# Pairing a minibinder with a DeoR-type protein

The site on this target, an HTH deoR-type domain-containing protein from Enterococcaceae, poses a mixed chemical problem. A binder has to cover exposed aromatic and aliphatic side chains, satisfy the backbone groups of a strand edge, and accommodate the charges on the flanking helices.

Target sequence: MKAKRIDLIKEYILENEHVSLKELEDTFNVSMNTIRRDIAQLLEDPRFEKVYGGISVKKNQLISFENRNTENQEVKQAIAETAAQFIQNGDLIYIDSGTTTKYILDYLDKDIQITIITNSLDVILRAEKFKNISVFVFGNIFKKTTRSFVGLPSEQVVNRYNITKSFMAATAVSIENGLMNSDIMEYELKKHIVEKAEINYLLVHADKFDKSTLLTYAPLSAIDTIITDKQFDDSYTSYFENNNIDVLTVD

Starting minibinder, 69 residues: MKIIIADFIEQAYKFLKEEEKEEFLKAVENGEDLAEFYIKLFERLYELGIEYEIMLIGKKLYIIFYFKN

The predicted pose of the binder on its target:
């Protein structure tokens, strides 16, 4: 089911903080008159304000990373603890940005010997406490709302790394649209990581399923193991069986 | 292109605004959370158009600068 254009525009602006009307016109492939009408509707939402030439998230309405970080914390920790069990000495792993994936490091042996590739500031900060973890950070444009780096180097840079395991997040997941996110600059990195990694793990809350957002970075069939708190119906269970997807449900 | 690998804390100090430097040095000395200072550094580097990457090796953060000749 396709999301309404208005909801997609809201998520895009929340991800990008300051967006011009021309950027919206180009991104959503609609006329400027349509964008102006959408903006009038969007401004009914108190999170947004009109600025010269565009629309912005009100500074005092930005959802802080800390507030998002504390939502469903026990479930996030259980998901991350489960994911950590798949990490072994000698692994080269990708850890995605997100409020769940960062907790993986809290459940690793202090002496573990791994290399991490990430775009997340929180992963870097947590890894500082380990003597045998090296971190390589992709991206050179810092995005404050996600505390992550974007601006992916070329596909050739990603292809240098023999990534054994990826630990991916998603803004939305569905059978029809796969794994989704809202940021074009994050999209390219996530797409290349999933294509390159030998084993792909998806770490998502139940509330991400059967939703839509702007970009699909991979089909759901590209995931080898899903770690979640969701209980699935027959349509999902059949899909997982047909695509050899393991599901680990946490409490 | 010229590549310089530098100590992250030293470069953070150099790029922070003067009014921020005293608080930064106290936070470093006291082992406090430096995340907000790092965010200010990243914003400053973006404003200056400086290309950089970050790596962590042996508990120590490094910043890698890319300069064109």
């Amino acid at each position: 089911m396709k999301a309404k254009r208005i909801d997609l525009i809201k998520e895009y602006i929340l991800e990008n903080e300051h967006v011009s009307l021309k950027e919206l016109e180009d991104t959503f492939n609609v006329s400027m008159n349509t964008i102006r009408r959408d903006i009038a509707q969007l401004l009914e939402d108190p999170r947004f304000e009109k600025v010269y030439g565009g629309i912005s998230v009100k500074k005092n309405q930005l959802i802080s990373f800390e507030n998002r970080n504390t939502e469903n914390q026990e479930v996030k920790q259980a998901i991350a603890e489960t994911a950590a069990q798949f990490i072994q000495n000698g692994d080269l792993i990708y850890i995605d940005s997100g409020t769940t994936t960062k907790y993986i490091l809290d459940y690793l042996d202090k002496d573990i010997q791994i290399t991490i590739i990430t775009n997340s500031l929180d992963v870097i900060l947590r890894a500082e406490k380990f003597k045998n973890i090296s971190v390589f950070v992709f991206g050179n444009i810092f995005k404050k709302t996600t505390r992550s780096f974007v601006g992916l180097p070329s596909e050739q840079v990603v292809n240098r790394y023999n990534i054994t395991k990826s630990f991916m997040a998603a803004t939305a997941v569905s059978i029809e649209n796969g794994l989704m996110n809202s940021d074009i600059m994050e999209y390219e990195l996530k797409k290349h990581i999933v294509e390159k990694a030998e084993i792909n793990y998806l770490l998502v809350h139940a509330d991400k399923f059967d939703k839509s957002t702007l970009l699909t970075y991979a089909p759901l069939s590209a995931i080898d193991t899903i770690i979640t708190d969701k209980q699935f119906d027959d349509s999902y269970t059949s899909y997982f069986e047909n695509n050899n997807i393991d599901v680990l449900t946490v409490d | 292109m010229k590549i310089i690998i530098a100590d992250f804390i030293e470069q953070a100090y150099k790029f922070l605004k003067e009014e921020e430097k005293e608080e930064f040095l106290k936070a470093v000395e006291n082992g406090e959370d430096l995340a907000e200072f790092y965010i200010k550094l990243f914003e400053r580097l973006y404003e200056l158009g400086i290309e950089y990457e970050i790596m962590l090796i042996g508990k120590k953060l490094y910043i890698i600068f890319y300069f064109k000749n």

The binder's second strand runs alongside target Val135 to Val137, while its third helix lies across target Leu121, Leu125, Phe142 and Phe149. All structures and binding outcomes here are computed, and none is measured. Each variant is compared with the working design, the best one up to that point.

## 1. Glutamate in place of Ile39

With glutamate in place of binder Ile39, computed binding goes down sharply. The isoleucine, on the third helix, nestles against target Leu121, Phe142 and Lys144, whereas the variant has no reliably predicted placement. Burying a carboxylate beside leucine and phenylalanine probably costs more than the nearby lysine can repay.

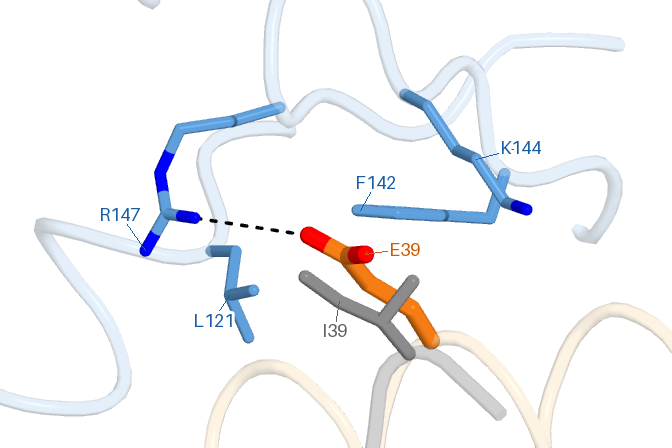
Glutamate (orange) in place of binder Ile39 (gray), with target Leu121, Phe142, Lys144 and Arg147 in blue. Here and below, any dashes link polar atoms that lie close in one sampled model; some don't hold up in repeat predictions, and the text doesn't count them.

## 2. Threonine in place of Tyr38

Threonine in place of binder Tyr38 is predicted to be very harmful. The tyrosine extends from the third helix to rest on target Leu125, and without it the model cannot dock the binder with confidence. Threonine is probably too short to cover that leucine, and its branched side chain also suits a helix poorly.

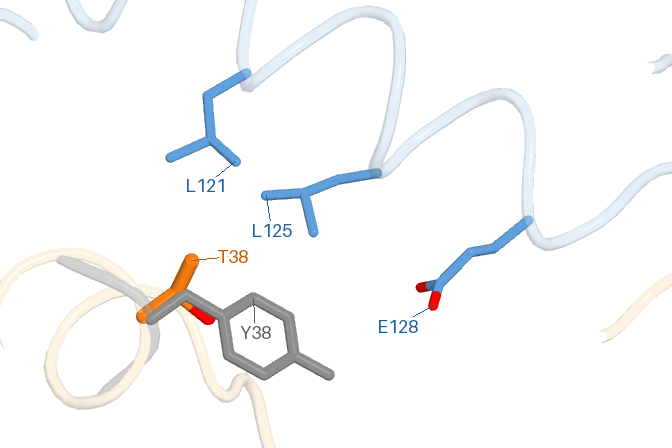
Threonine in place of binder Tyr38, overlaid on the earlier design's pose, with target Leu121, Leu125 and Glu128.

## 3. Asparagine in place of Glu53

Asparagine in place of binder Glu53 makes the design far more likely to bind, by the model. The glutamate, on the second strand, has no consistent partner, but asparagine hydrogen-bonds to the backbone of target Val137. An amide can donate a hydrogen bond where a carboxylate cannot, and it is easier to strip of water, so both effects may contribute. Asn53 joins the working design.

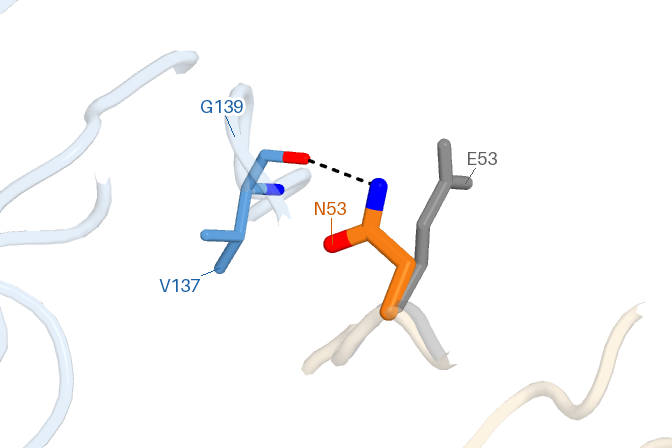
Asparagine in place of binder Glu53, with target Val137 and Gly139.

## 4. Valine in place of Tyr46

Computed binding falls steeply with valine in place of binder Tyr46. From the third helix, the tyrosine leans on target Ile141, while valine only grazes target Phe142. Being hydrophobic does not seem to be enough here: the side chain probably needs the ring's reach as well.

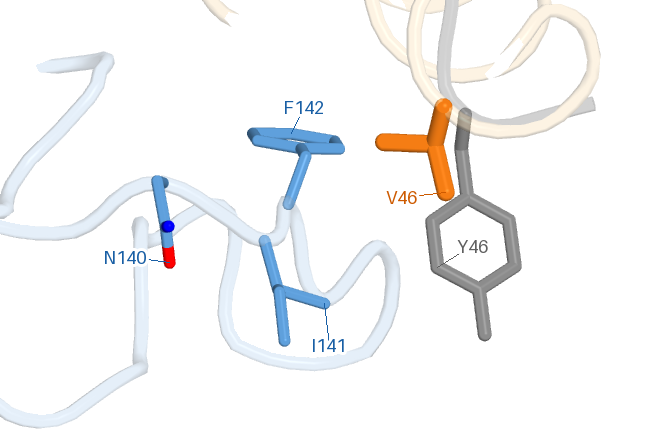
Valine in place of binder Tyr46, with target Asn140, Ile141 and Phe142.

## 5. Aspartate in place of Glu43

Aspartate in place of binder Glu43 leaves the design much less likely to bind, by the model. This third-helix glutamate forms a salt bridge with target Lys144, and the aspartate variant yields no dependable complex. Since the charge is unchanged, the likely causes are a side chain one methylene shorter and aspartate's weaker preference for helices.

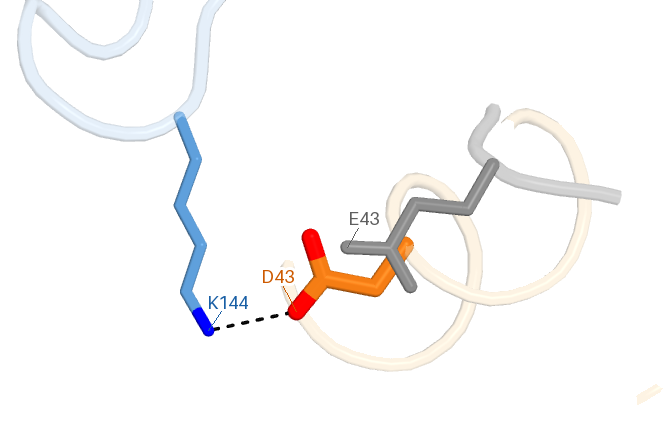
Aspartate in place of binder Glu43, with target Lys144.

## 6. Asparagine in place of Lys59

Asparagine in place of binder Lys59 is predicted to be harmful. The lysine sits in a loop against target Phe130 and Lys131. Asparagine keeps the Lys131 contact and adds a hydrogen bond to the backbone of target Glu128, but gives up Phe130. The new bond apparently does not make up for what else changes, and the working design keeps its lysine.

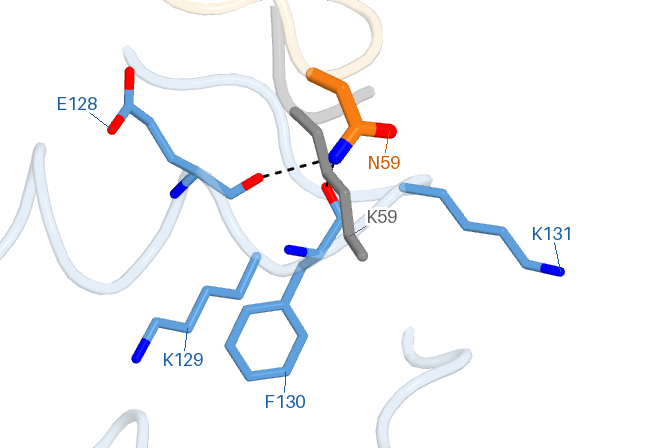
Asparagine in place of binder Lys59, with target Glu128, Lys129, Phe130 and Lys131.

## 7. Glutamine in place of Tyr52

Putting glutamine in place of binder Tyr52 sends computed binding far down. The tyrosine, on the second strand, lies against target Phe149, and once it is replaced the binder's position becomes uncertain. A flexible, polar amide is presumably a poor substitute for a broad ring next to phenylalanine.

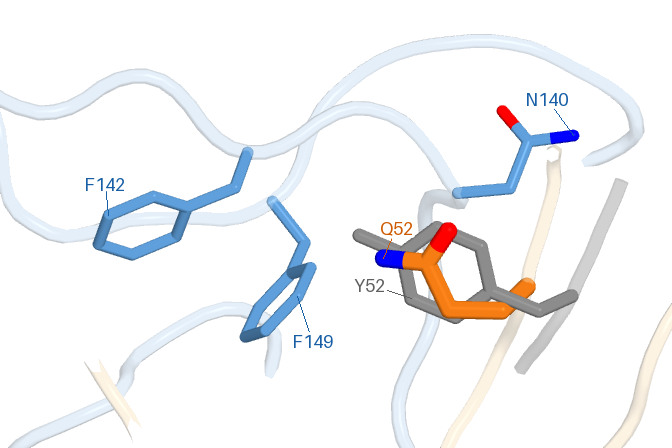
Glutamine in place of binder Tyr52, with target Asn140, Phe142 and Phe149.

## 8. Glycine in place of Lys59

Computed binding goes up with glycine in place of binder Lys59. Where lysine presses on target Phe130 and Lys131, glycine merely brushes them and Glu128. New contacts appear along the second strand, however: binder Ile54 meets target Ile124, and binder Ile57 meets target Phe136. Glycine may give the loop a freedom that neither lysine nor asparagine offers, letting the strand settle. Gly59 is carried forward with Asn53.

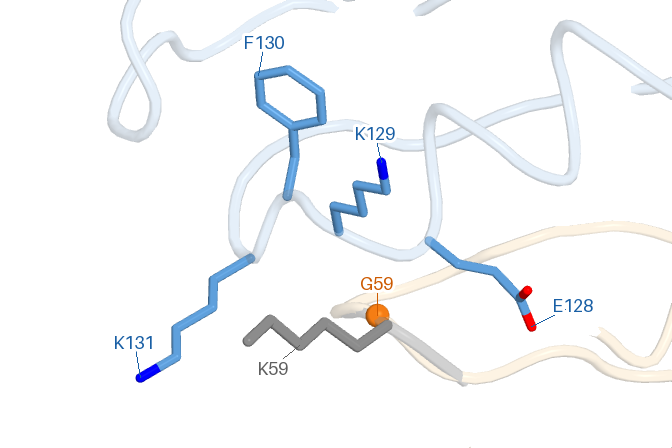
Glycine in place of binder Lys59, with target Glu128, Lys129, Phe130 and Lys131.

## 9. Arginine in place of Tyr38

With arginine in place of binder Tyr38, the design is far less likely to bind, by the model. Tyrosine covers target Leu125, but no convincing arrangement emerges for the variant. Arginine has the length that threonine lacks, so together the two substitutions suggest that this position needs a broad, uncharged surface.

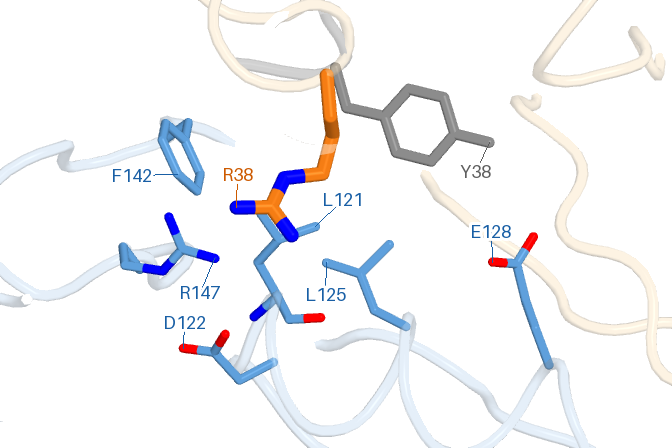
Arginine in place of binder Tyr38, overlaid on the earlier design's pose, with target Leu121, Asp122, Leu125 and Glu128 among the residues drawn.

## 10. Leucine in place of Tyr52

Leucine in place of binder Tyr52 is predicted to do considerable harm. The ring that meets target Phe149 is gone, and the model again fails to place the binder reliably. Because nonpolar leucine fares badly just as polar glutamine does, the ring's size or flat shape probably matters beyond simple hydrophobicity.

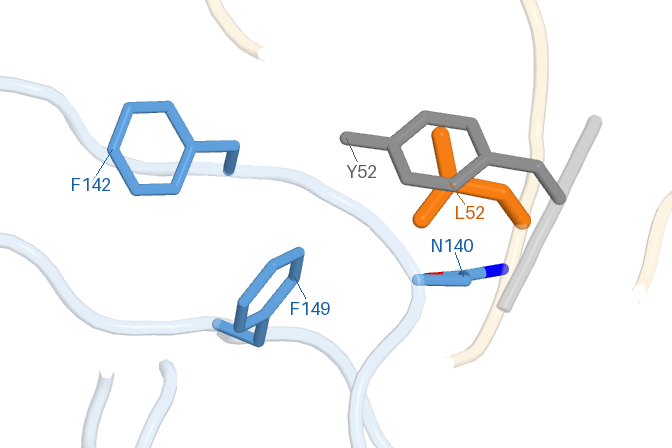
Leucine in place of binder Tyr52, with target Asn140, Phe142 and Phe149.

## 11. Phenylalanine in place of Leu56

Phenylalanine in place of binder Leu56 brings a large drop in computed binding. This second-strand leucine fits among target Ala127, Glu128 and Val135, while its backbone hydrogen-bonds to that of Val135. With phenylalanine, the predicted complex is unreliable. The rigid ring may be too bulky for the recess and could push the paired strands apart.

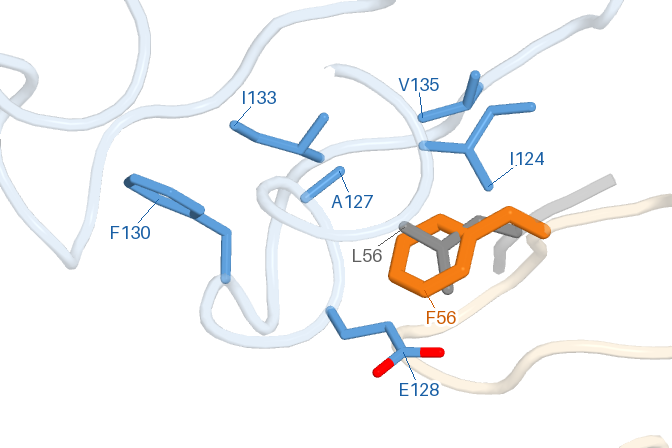
Phenylalanine in place of binder Leu56, with target Ile124, Ala127, Glu128, Phe130, Ile133 and Val135.

## 12. Glutamine in place of Tyr52, alongside Gly59

Glutamine in place of binder Tyr52, now in the design carrying Gly59, is again predicted to be very harmful. This time the binder can be placed, but glutamine only skims target Gly139, Asn140 and Phe149, where tyrosine sits against Phe149. Binder Tyr46 picks up contact with target Ile141, and binder Ile54 a backbone hydrogen bond with target Val137. These gains apparently cannot offset the missing ring.

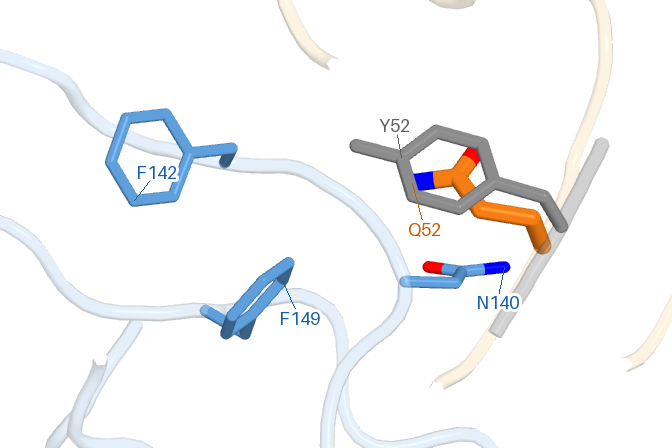
Glutamine in place of binder Tyr52, beside target Asn140, Phe142 and Phe149.

## 13. Isoleucine in place of Leu56

Isoleucine in place of binder Leu56 is predicted to be harmless, leaving computed binding about the same. It touches the same target residues, Ala127, Glu128 and Val135, and preserves the backbone hydrogen bond to Val135. The recess seems to tolerate different branching at the same volume. With no clear gain, the working design retains leucine.

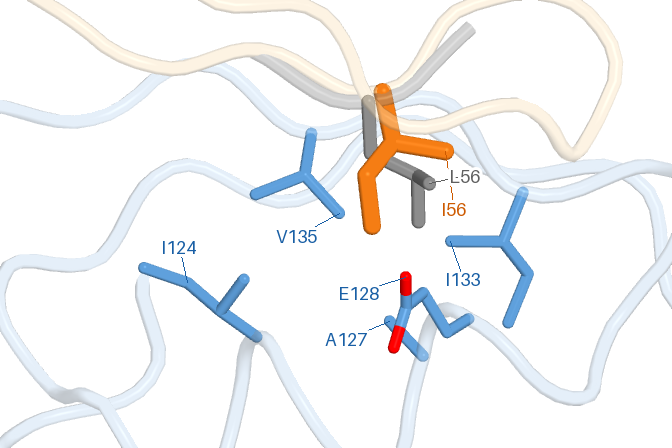
Isoleucine in place of binder Leu56, with target Ile124, Ala127, Glu128, Ile133 and Val135.

## 14. Lysine in place of Ile9

Lysine in place of binder Ile9 makes the design more likely to bind, by the model. The isoleucine, on the first helix, makes no lasting contact with the target, whereas lysine forms a salt bridge with target Glu128. Binder Ile54 loses its contact with target Ile124, but the new charge pair appears to outweigh that. Lys9 enters the working design.

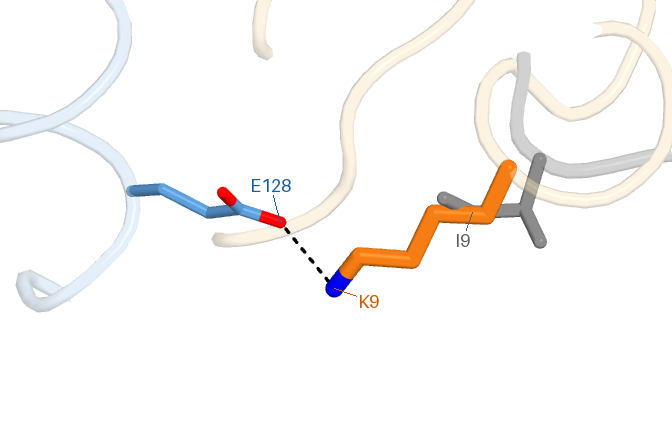
Lysine in place of binder Ile9, with target Glu128.

## 15. Aspartate in place of Ile39

Computed binding goes down a long way with aspartate in place of binder Ile39. The binder adopts a different pose, and the isoleucine's contacts with target Leu121, Phe142 and Lys144 give way to salt bridges with target Lys102 and Arg147, close to the like charge of target Asp122. As with glutamate, the hydrophobic patch seems to reject an acid, and ion pairs in another pose do not compensate.

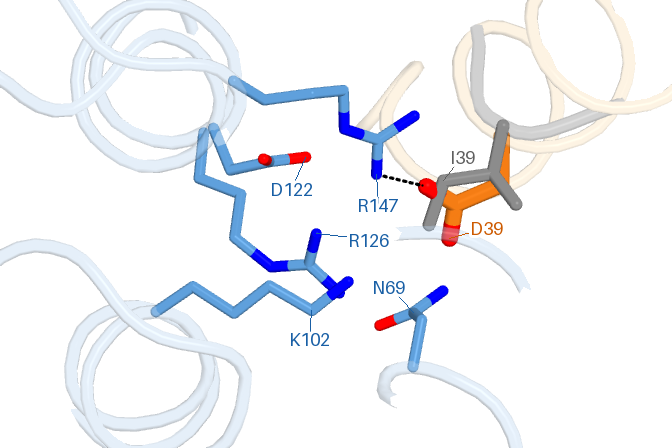
Aspartate in place of binder Ile39, with the earlier binder overlaid on the variant's pose, near target Asn69, Lys102, Asp122, Arg126 and Arg147.

## What this target wants from a binder

The best design overall carries Lys9, Asn53 and Gly59. Its interface is confidently predicted, and by the model it is far more likely to bind than the starting design.

Final sequence: MKIIIADFKEQAYKFLKEEEKEEFLKAVENGEDLAEFYIKLFERLYELGIEYNIMLIGGKLYIIFYFKN

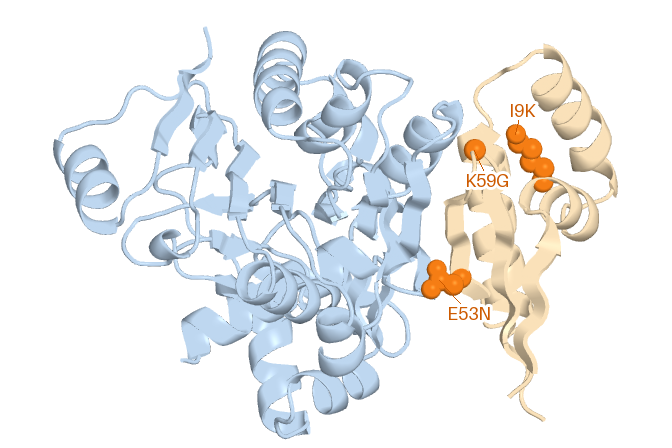
The whole final complex, with the target in pale blue, the binder in pale orange and the side chains that differ from the start as orange spheres.

The predictions favor a hydrophobic center with well-matched shapes: binder Tyr38 on target Leu125, binder Ile39 on target Leu121 and Phe142, binder Tyr52 on target Phe149, and leucine or isoleucine at binder position 56 beside target Ala127 and Val135. Binder Phe42 and Ile54 share this surface, though no variant tests them. Tyrosine is also preferred to valine at binder position 46, although its contact with target Ile141 does not persist in the final complex.

Around that center, the model favors an amide at binder position 53 for the backbone of target Val137, a glutamate at 43 to reach target Lys144, a lysine at 9 to pair with target Glu128, and a glycine in the loop at 59. It disfavors acids at binder position 39, a shorter acid at 43, a bulky ring at 56, asparagine at 59, and each of the nonaromatic replacements tried at 38, 46 and 52.